# Fitting a nanobody to an NAD(+) diphosphatase

The covered surface of the target, an NAD(+) diphosphatase from an unclassified Marinobacterium, comprised a largely nonpolar patch of strands, the loops around it and several arginines. The binder was a 119-residue nanobody.

Target sequence: MKLLLAHGNRLLAFDPGRQMEFDRIGVASIVDSETEIERFTVLPGVSLIRLSVAPEDSKVVDLRAELQNSDAERFQMLSRAQQLLSWRVNHQFCGRCGTEKRFGSTEMVLICPSCTHHAYPRISPCIITLVEDGDRILLAHNARFDENRFSTLAGFVEAGESVEQAVAREIKEEAGVDIGEFRYFKSQAWPFPDSLMLAFFAQYQGGELQPDGVEITEARWFTRDELNSVTLPPKFSISRQLIDDWVNRSS

Starting nanobody: QVKLEESGGGLVQAGRSLRLSCAASEHWDSIDDMGWFRQAPGKERESVAVIDLDGGSTSYADSVKGRFTISRDNAKKTLYLQMNSLKPEDTAVYYCAAAFGFEQFYSSWGQGTQVTVSS

Backbone model:
């Protein structure tokens, strides 16, 4: 049994070694049992304990840094733990009637005892798309980016949309181009607080580049050689994984 | 383009304090996380302190824990770094950075402000 510790809406680590995972004996040695508010299952064999007071010598985890340095199994565990923690904290009271919700007995759900409203963990789907046109790809500079940084086009799926509709809409809105065929690449949880990153390749079909001028300040086609002239996303990011996958194709 | 503008750097004697400020020109309400990073000559940029926009939770590098405090003022759209008990090892260019929503990296960076701690 692995035990994770949290205070407020954040995971905790302990020196030395920034230890985050404990067994039952380890928890008993560092946590006063009177400070446990609740615990819940994150994964089979993994539980999270919420504490009313952060133990002495604990520190808040820099979760972005921890995820960047995690293998797939640890990435899943930490992402799920944080998403469930955020969900429990943010959805404590019924959005319909205001009554405090309780955990359901058989699945991860908060149930209002008064009006039976159910709240499941929130997942916000987000598309990330690399548009291809033969030997070049479309990258964009977002108004939020620092100078000379370019990335793939991205945005949340909106109410009522399919993923396919969101991909086409975002690319048309942000860069002014039409796409045809597109292909799923991979997905990844991103617990800040509840995103599901869905990555695609798409084929350029037509239209002239017309960045929207508000969110996207510049949109450009890049050949492989031209990518060295700009700052790309870091290698961990799914946007960079799309770019690197394209760069490494034989053509 | 979002402008993050750092101020408050300078030359200071070891043991003294400085307070850095970072004003955000736009998009403050869209920021999920902010942080202070630093880069000494010949070294890679390192995280110093980060703050979660929503809950106000903070995290610190071991080298600055107990000496530095990150905070923010939402009304002024400003991030702060209070640096106490400064050491010569804290000498670096300090950068403010922001991360937005589903972005997996800090995508907005200031120009940096020099902090020099003399012994």
């Amino acid at each position: 049994m692995k035990l994770l510790l949290a205070h407020g809406n954040r995971l905790l680590a302990f020196d030395p070694g920034r230890q985050m995972e404990f067994d039952r004996i380890g928890v008993a040695s560092i946590v006063d049992s009177e400070t446990e508010i609740e615990r819940f299952t994150v994964l089979p064999g993994v539980s999270l304990i919420r504490l009313s007071v952060a133990p002495e010598d604990s520190k808040v985890v820099d979760l972005r840094a921890e995820l960047q340095n995690s293998d797939a199994e640890r990435f899943q565990m930490l992402s799920r733990a944080q998403q469930l923690l955020s969900w429990r904290v943010n959805h404590q009271f019924c959005g319909r009637c205001g009554t405090e919700k309780r955990f359901g007995s058989t699945e991860m759900v908060l149930i209002c005892p008064s009006c039976t409203h159910h709240a499941y963990p929130r997942i916000s789907p987000c598309i990330i798309t690399l548009v291809e046109d033969g030997d070049r790809i479309l990258l964009a500079h977002n108004a939020r980016f620092d100078e000379n940084r370019f990335s793939t086009l991205a945005g949340f799926v909106e109410a009522g949309e399919s993923v396919e509709q969101a991909v086409a809409r975002e690319i048309k809105e942000e860069a002014g181009v039409d796409i045809g065929e597109f292909r799923y690449f991979k997905s990844q949880a991103w617990p800040f607080p509840d995103s599901l990153m869905l990555a695609f390749f798409a084929q350029y079909q037509g239209g002239e580049l017309q960045p929207d001028g508000v969110e996207i300040t510049e949109a450009r086609w890049f050949t492989r050689d031209e990518l060295n002239s700009v700052t790309l996303p870091p290698k961990f990011s799914i946007s960079r994984q799309l770019i690197d996958d394209w760069v490494n194709r034989s053509s | 383009q979002v402008k993050l503008e750092e101020s408050g750097g300078g030359l200071v004697q070891a043991g003294r304090s400085l307070r850095l400020s970072c004003a955000a020109s736009e998009h403050w309400d869209s920021i999920d996380d902010m942080g202070w990073f630093r880069q000494a000559p010949g070294k890679e940029r390192e995280s110093v302190a980060v703050i979660d926009l929503d809950g106000g939770s903070t995290s610190y590098a071991d080298s600055v824990k107990g000496r530095f405090t990150i905070s923010r003022d939402n009304a002024k759209k400003t991030l702060y770094l209070q640096m106490n008990s400064l050491k010569p090892e804290d000498t670096a260019v300090y950068y403010c950075a922001a991360a937005f929503g589903f972005e997996q990296f800090y995508s907005s960076w200031g120009q940096g402000t020099q902090v020099t701690v003399s012994s």

Every structure and binding outcome here came from prediction, not measurement. Each round modified the baseline, the best design up to then. Numbering is sequential along each chain, not by an antibody scheme.

## Round 1: G101N, F102Y, S107N

In CDR3, G101 grazed the target, F102 lay against the target's strand patch (C126, A154, G155, F156, M197), and S107 met target F145 and D146. The verdict on these swaps was reduced predicted binding.

N101 reached target F156, Y102 added a hydrogen bond to the target's A154 backbone, and N107 kept serine's contacts. Burying polar groups may have cost more than the bond repaid.

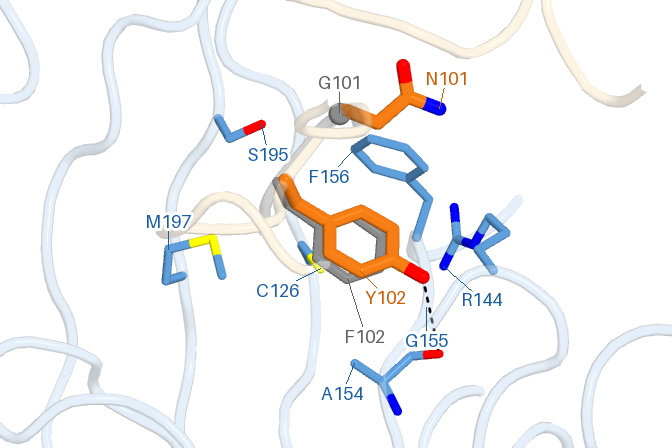
F102Y and G101N near target A154 and F156, with old side chains gray, new ones orange and target residues blue. Only one of the repeated predictions is pictured each time, with dashes for its possible hydrogen bonds; the text counts only contacts that most of the models share.

## Round 2: S30D

S30, in CDR1, had no lasting contact with the target. When evaluated, S30D neither helped nor hurt predicted binding appreciably, and was not kept. The aspartate found no steady partner either, which probably explains the result.

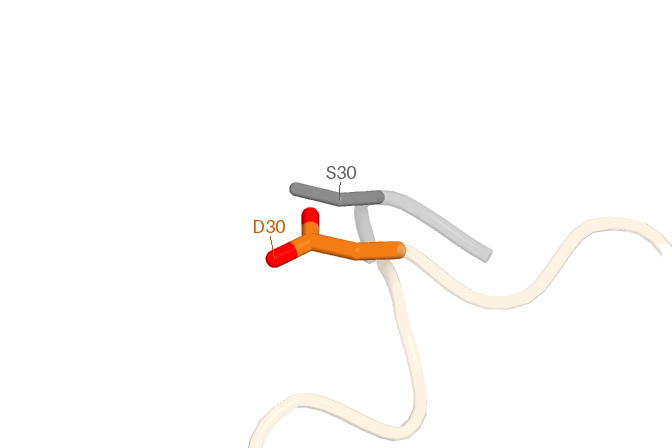
S30D, with no target residue near enough to draw.

## Round 3: D33N, F100W

The binder was altered at D33 in CDR1, which formed a salt bridge with target R64, and F100 in CDR3, which rested on target R144. Its modelled grip tightened, and the variant became the baseline.

N33 still touched target R64, without the bridge, and W100 lay against target R144. The binder's G101 backbone gained a hydrogen bond to target W190, while some CDR3 packing lapsed. A broader ring may suit arginine's flat, charged end, but neither swap was tested alone.

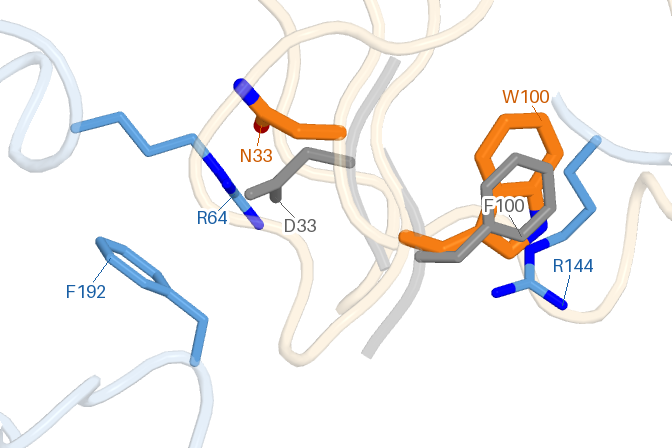
D33N and F100W with target R64, R144 and F192.

## Round 4: E103W

E103, in CDR3, made a salt bridge with target R144 and backbone hydrogen bonds to target R64 and W190. Of the baseline and the E103W variant, the better predicted binder was the variant, which was carried forward.

W103 exchanged those bonds for packing against target F145, S151 and A154. Filling this space with a large ring was apparently worth more than the charge pair.

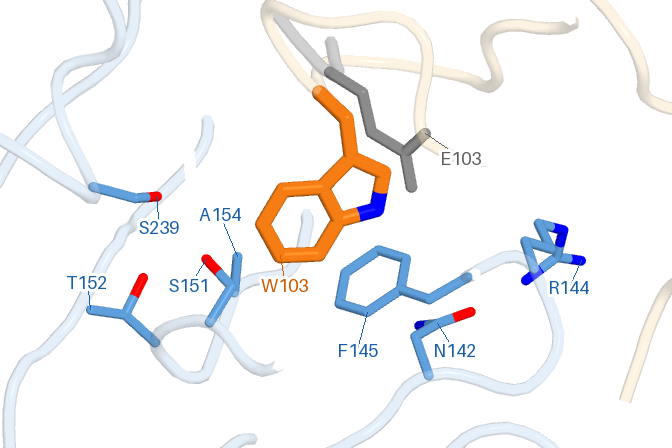
E103W among target R144, F145, S151 and A154.

## Round 5: H27Y, F102V, F105I

H27, in CDR1, touched target A143 and R144. In CDR3, F102 covered the strand patch and F105 lay against target loop residues F145, R149, P233 and P234. With these swaps, binding was expected to fall far below the baseline.

The variant could not be placed reliably, so its contacts were unknown. Losing two aromatic rings was a plausible cause.

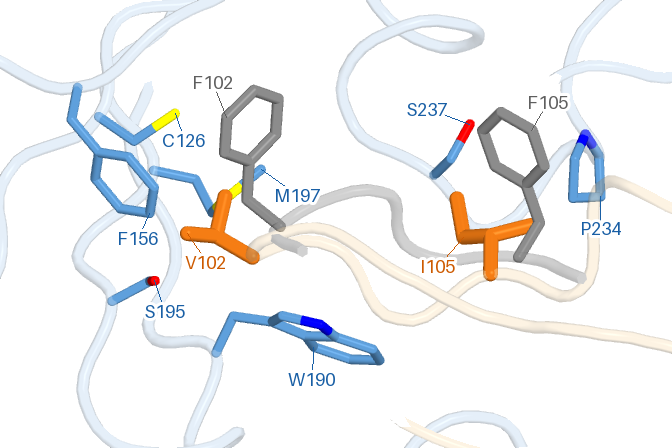
F102V and F105I overlaid on the earlier pose, near target F156, M197 and P234.

## Round 6: N33D, G101L, S107Q

Binder N33 touched target R64, G101 brushed target R64 and W190, and S107 hydrogen-bonded to target R144, D146 and R149. The verdict was sharply reduced predicted binding.

D33 restored its salt bridge and L101 reached target F192, but Q107 lacked the bond to the target's R144 backbone, and binder F102 left target M197. Bulkier side chains may have shifted CDR3.

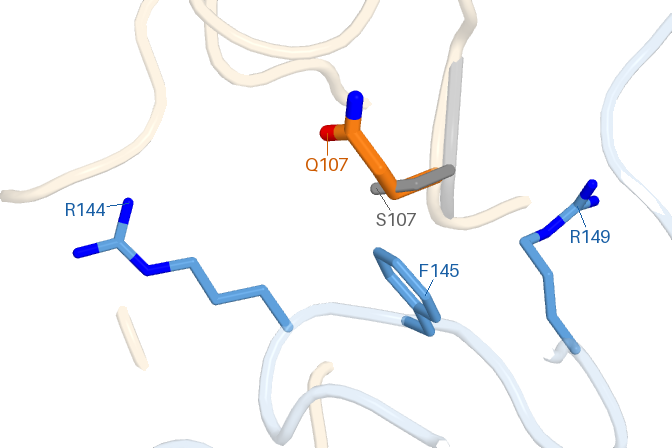
S107Q beside target R144, F145 and R149.

## Round 7: F105Y

Binder F105 sat among target F145, R149, P233 and P234. Evaluated alone, F105Y hurt predicted binding.

Y105 kept the prolines and gained target S237, but lost target F145 and R149. The added hydroxyl probably moved the ring from a seat better suited to phenylalanine.

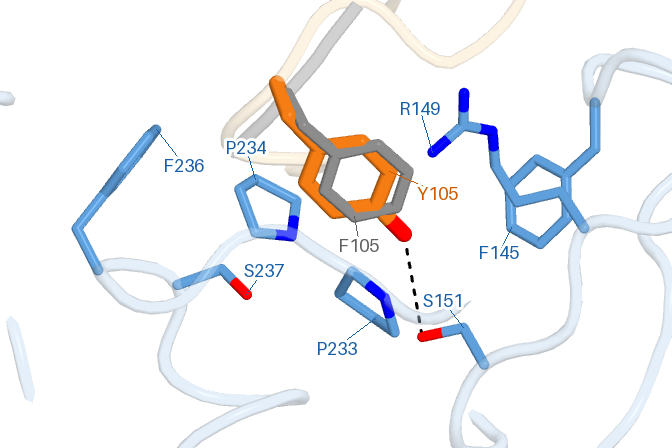
F105Y among target F145, R149, P233, P234 and S237.

## Round 8: D52N, G101Y, F105L

The binder was altered at D52 in CDR2, salt-bridged to target R10, at the scarcely engaged G101, and at F105 between the target loops. Its modelled grip loosened greatly.

No dependable binding arrangement emerged. The lost charge, the bulk replacing glycine or the missing ring could each have contributed.

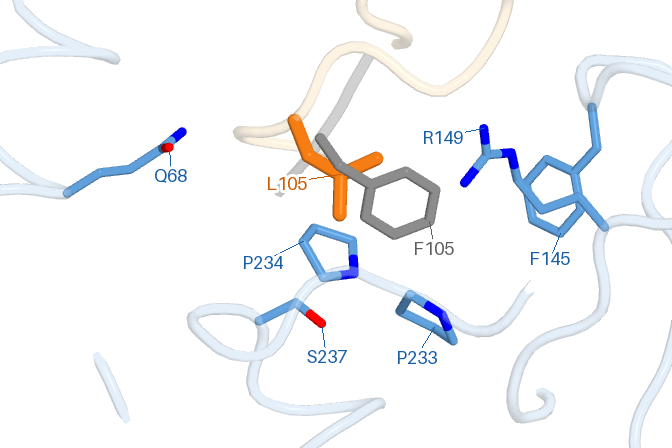
F105L overlaid on the earlier pose, near target F145, R149 and P234.

## Round 9: W100Q

Binder W100 rested on target R144. Between the baseline and the W100Q variant, prediction favored the baseline.

Q100 still touched the arginine, but binder V2 and S107 lost hydrogen bonds to that target loop, while new bonds appeared elsewhere. An aromatic face seemed the better partner, perhaps through cation–π attraction.

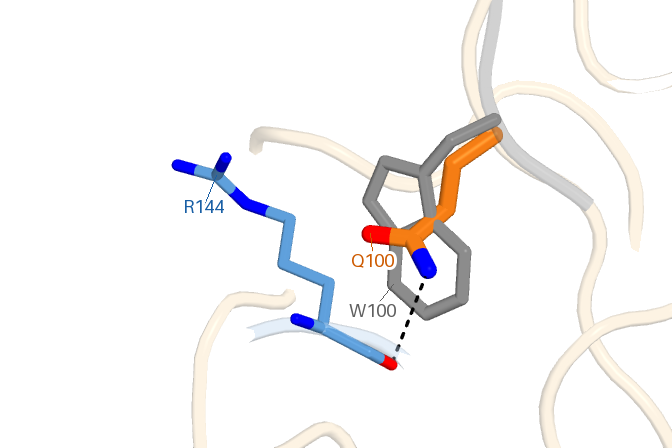
W100Q against target R144.

## Round 10: D32S, N33L, F102L

In CDR1, D32 skimmed target R64 and N33 leaned on it, while CDR3's F102 occupied the strand patch. Once these were swapped, binding was expected to decrease steeply.

S32 and L33 made much the same contacts as before, but L102 no longer reached target G155 or M197, and CDR2 lost contact with target V60 and D62. Poorer filling of the patch was a likely contributor.

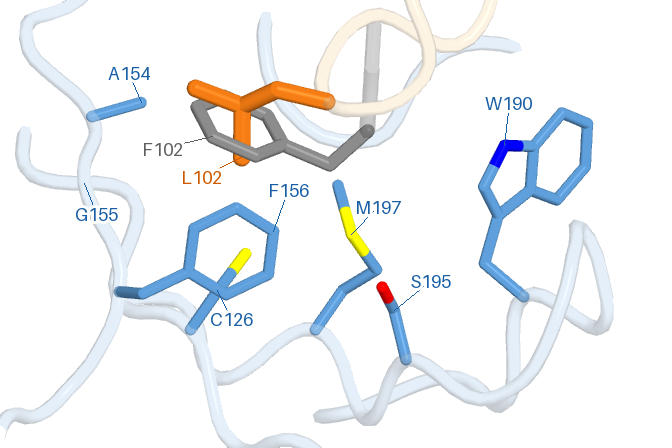
F102L with target C126, G155, F156 and M197.

## Round 11: H27Y, S30D, S108V

Binder H27 lay against target A143 and R144, while S30 and CDR3's S108 only grazed the same loop. The verdict was improved predicted binding, and all three swaps entered the baseline.

Y27 kept histidine's contacts, D30 formed a salt bridge with target R144, and V108 settled against target D146. S30D had done little in round 2; perhaps removing binder E103 had since freed the arginine for a new partner. The credit could not be divided among the swaps.

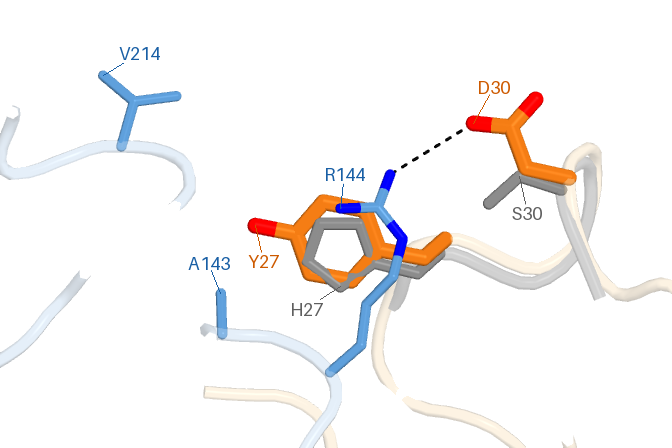
H27Y and S30D near target A143, R144 and V214.

## Round 12: F102P, F105Y

Binder F102 still spanned the strand patch, and F105 the adjoining target loops. Evaluated together, these swaps hurt predicted binding.

P102 retained only target C126 and A154, Y105 traded target F145 for S237, and binder W103 lost target S151. Proline was probably too compact to cover the patch.

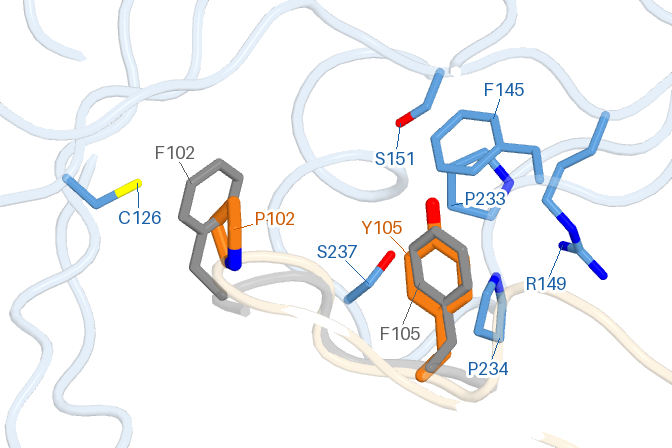
F102P and F105Y with target C126, F145 and P234.

## Round 13: L53M, F102P, F105Y

The binder was altered by the same pair plus a swap at L53, a CDR2 residue without a steady target partner. Its modelled grip was looser than the baseline's.

M53 also stayed unengaged, and P102 and Y105 repeated their previous contacts, suggesting the same packing deficit.

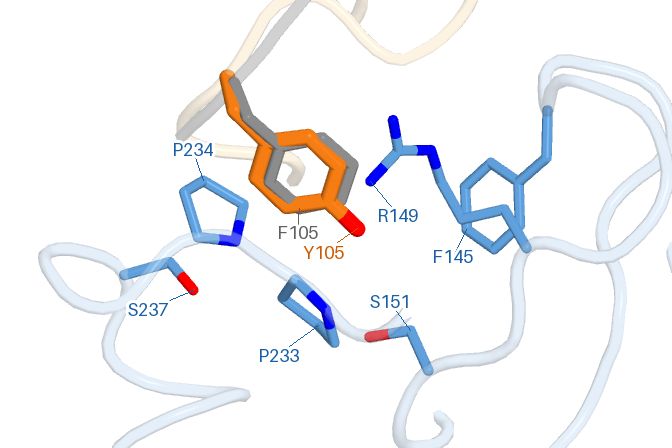
F105Y near target R149, P233, P234 and S237.

## Round 14: Y27E, D54N, F102Y

Binder Y27 touched target A143 and R144, the backbone of CDR2's D54 hydrogen-bonded to target R10, and F102 covered the strand patch. Of baseline and variant, the better predicted binder was the baseline.

E27 formed a salt bridge with target R144 but left A143, and N54 lost target R10. Y102 again bonded to the target's A154 backbone. As in round 1, its hydroxyl may have been costly to bury, although the other swaps could also have been responsible.

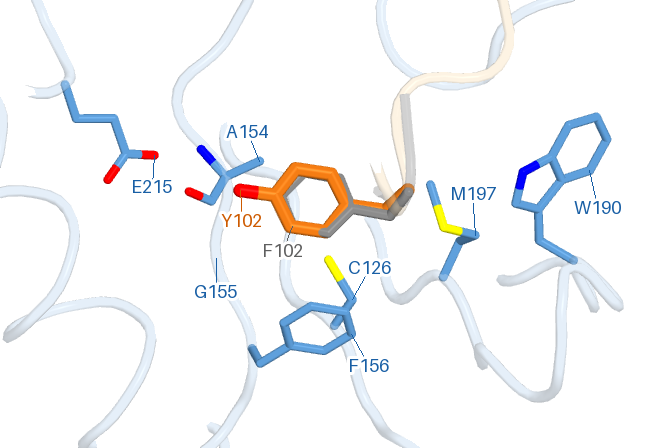
F102Y among target C126, A154, F156 and M197.

## What the target wants from a binder

The best design came from round 11. It carried H27Y, S30D, D33N, F100W, E103W and S108V, and was predicted to bind far better than the start.

Final nanobody: QVKLEESGGGLVQAGRSLRLSCAASEYWDDIDNMGWFRQAPGKERESVAVIDLDGGSTSYADSVKGRFTISRDNAKKTLYLQMNSLKPEDTAVYYCAAAWGFWQFYSVWGQGTQVTVSS

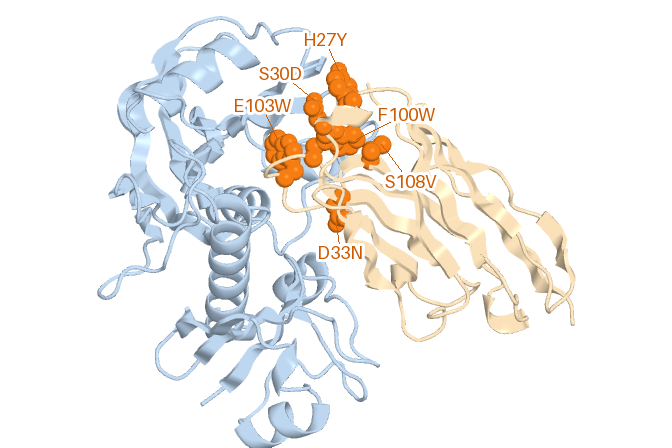
The final complex, with the target pale blue, the binder pale orange and side chains changed from the start as orange spheres.

The predictions favored an aromatic CDR3: phenylalanine at 102 on the strand patch, tryptophan at 103 beside it, phenylalanine at 105 between the loops, and tryptophan at 100 against target R144. Single swaps supported the choices at 100, 103 and 105; the evidence at 102 came only from combinations. Binder Q104, never varied, hydrogen-bonded to target Q188 and the I238 backbone.

Around this core, the favored design paired binder D30 and D52 with target R144 and R10, respectively, and kept a small serine at 107 to bond along the target loop.

The predictions disfavored designs with smaller or hydroxyl-bearing side chains at binder positions 102 and 105, and those replacing G101, though that was never tried alone. An added hydrogen bond or salt bridge did not rescue variants that had given up aromatic packing.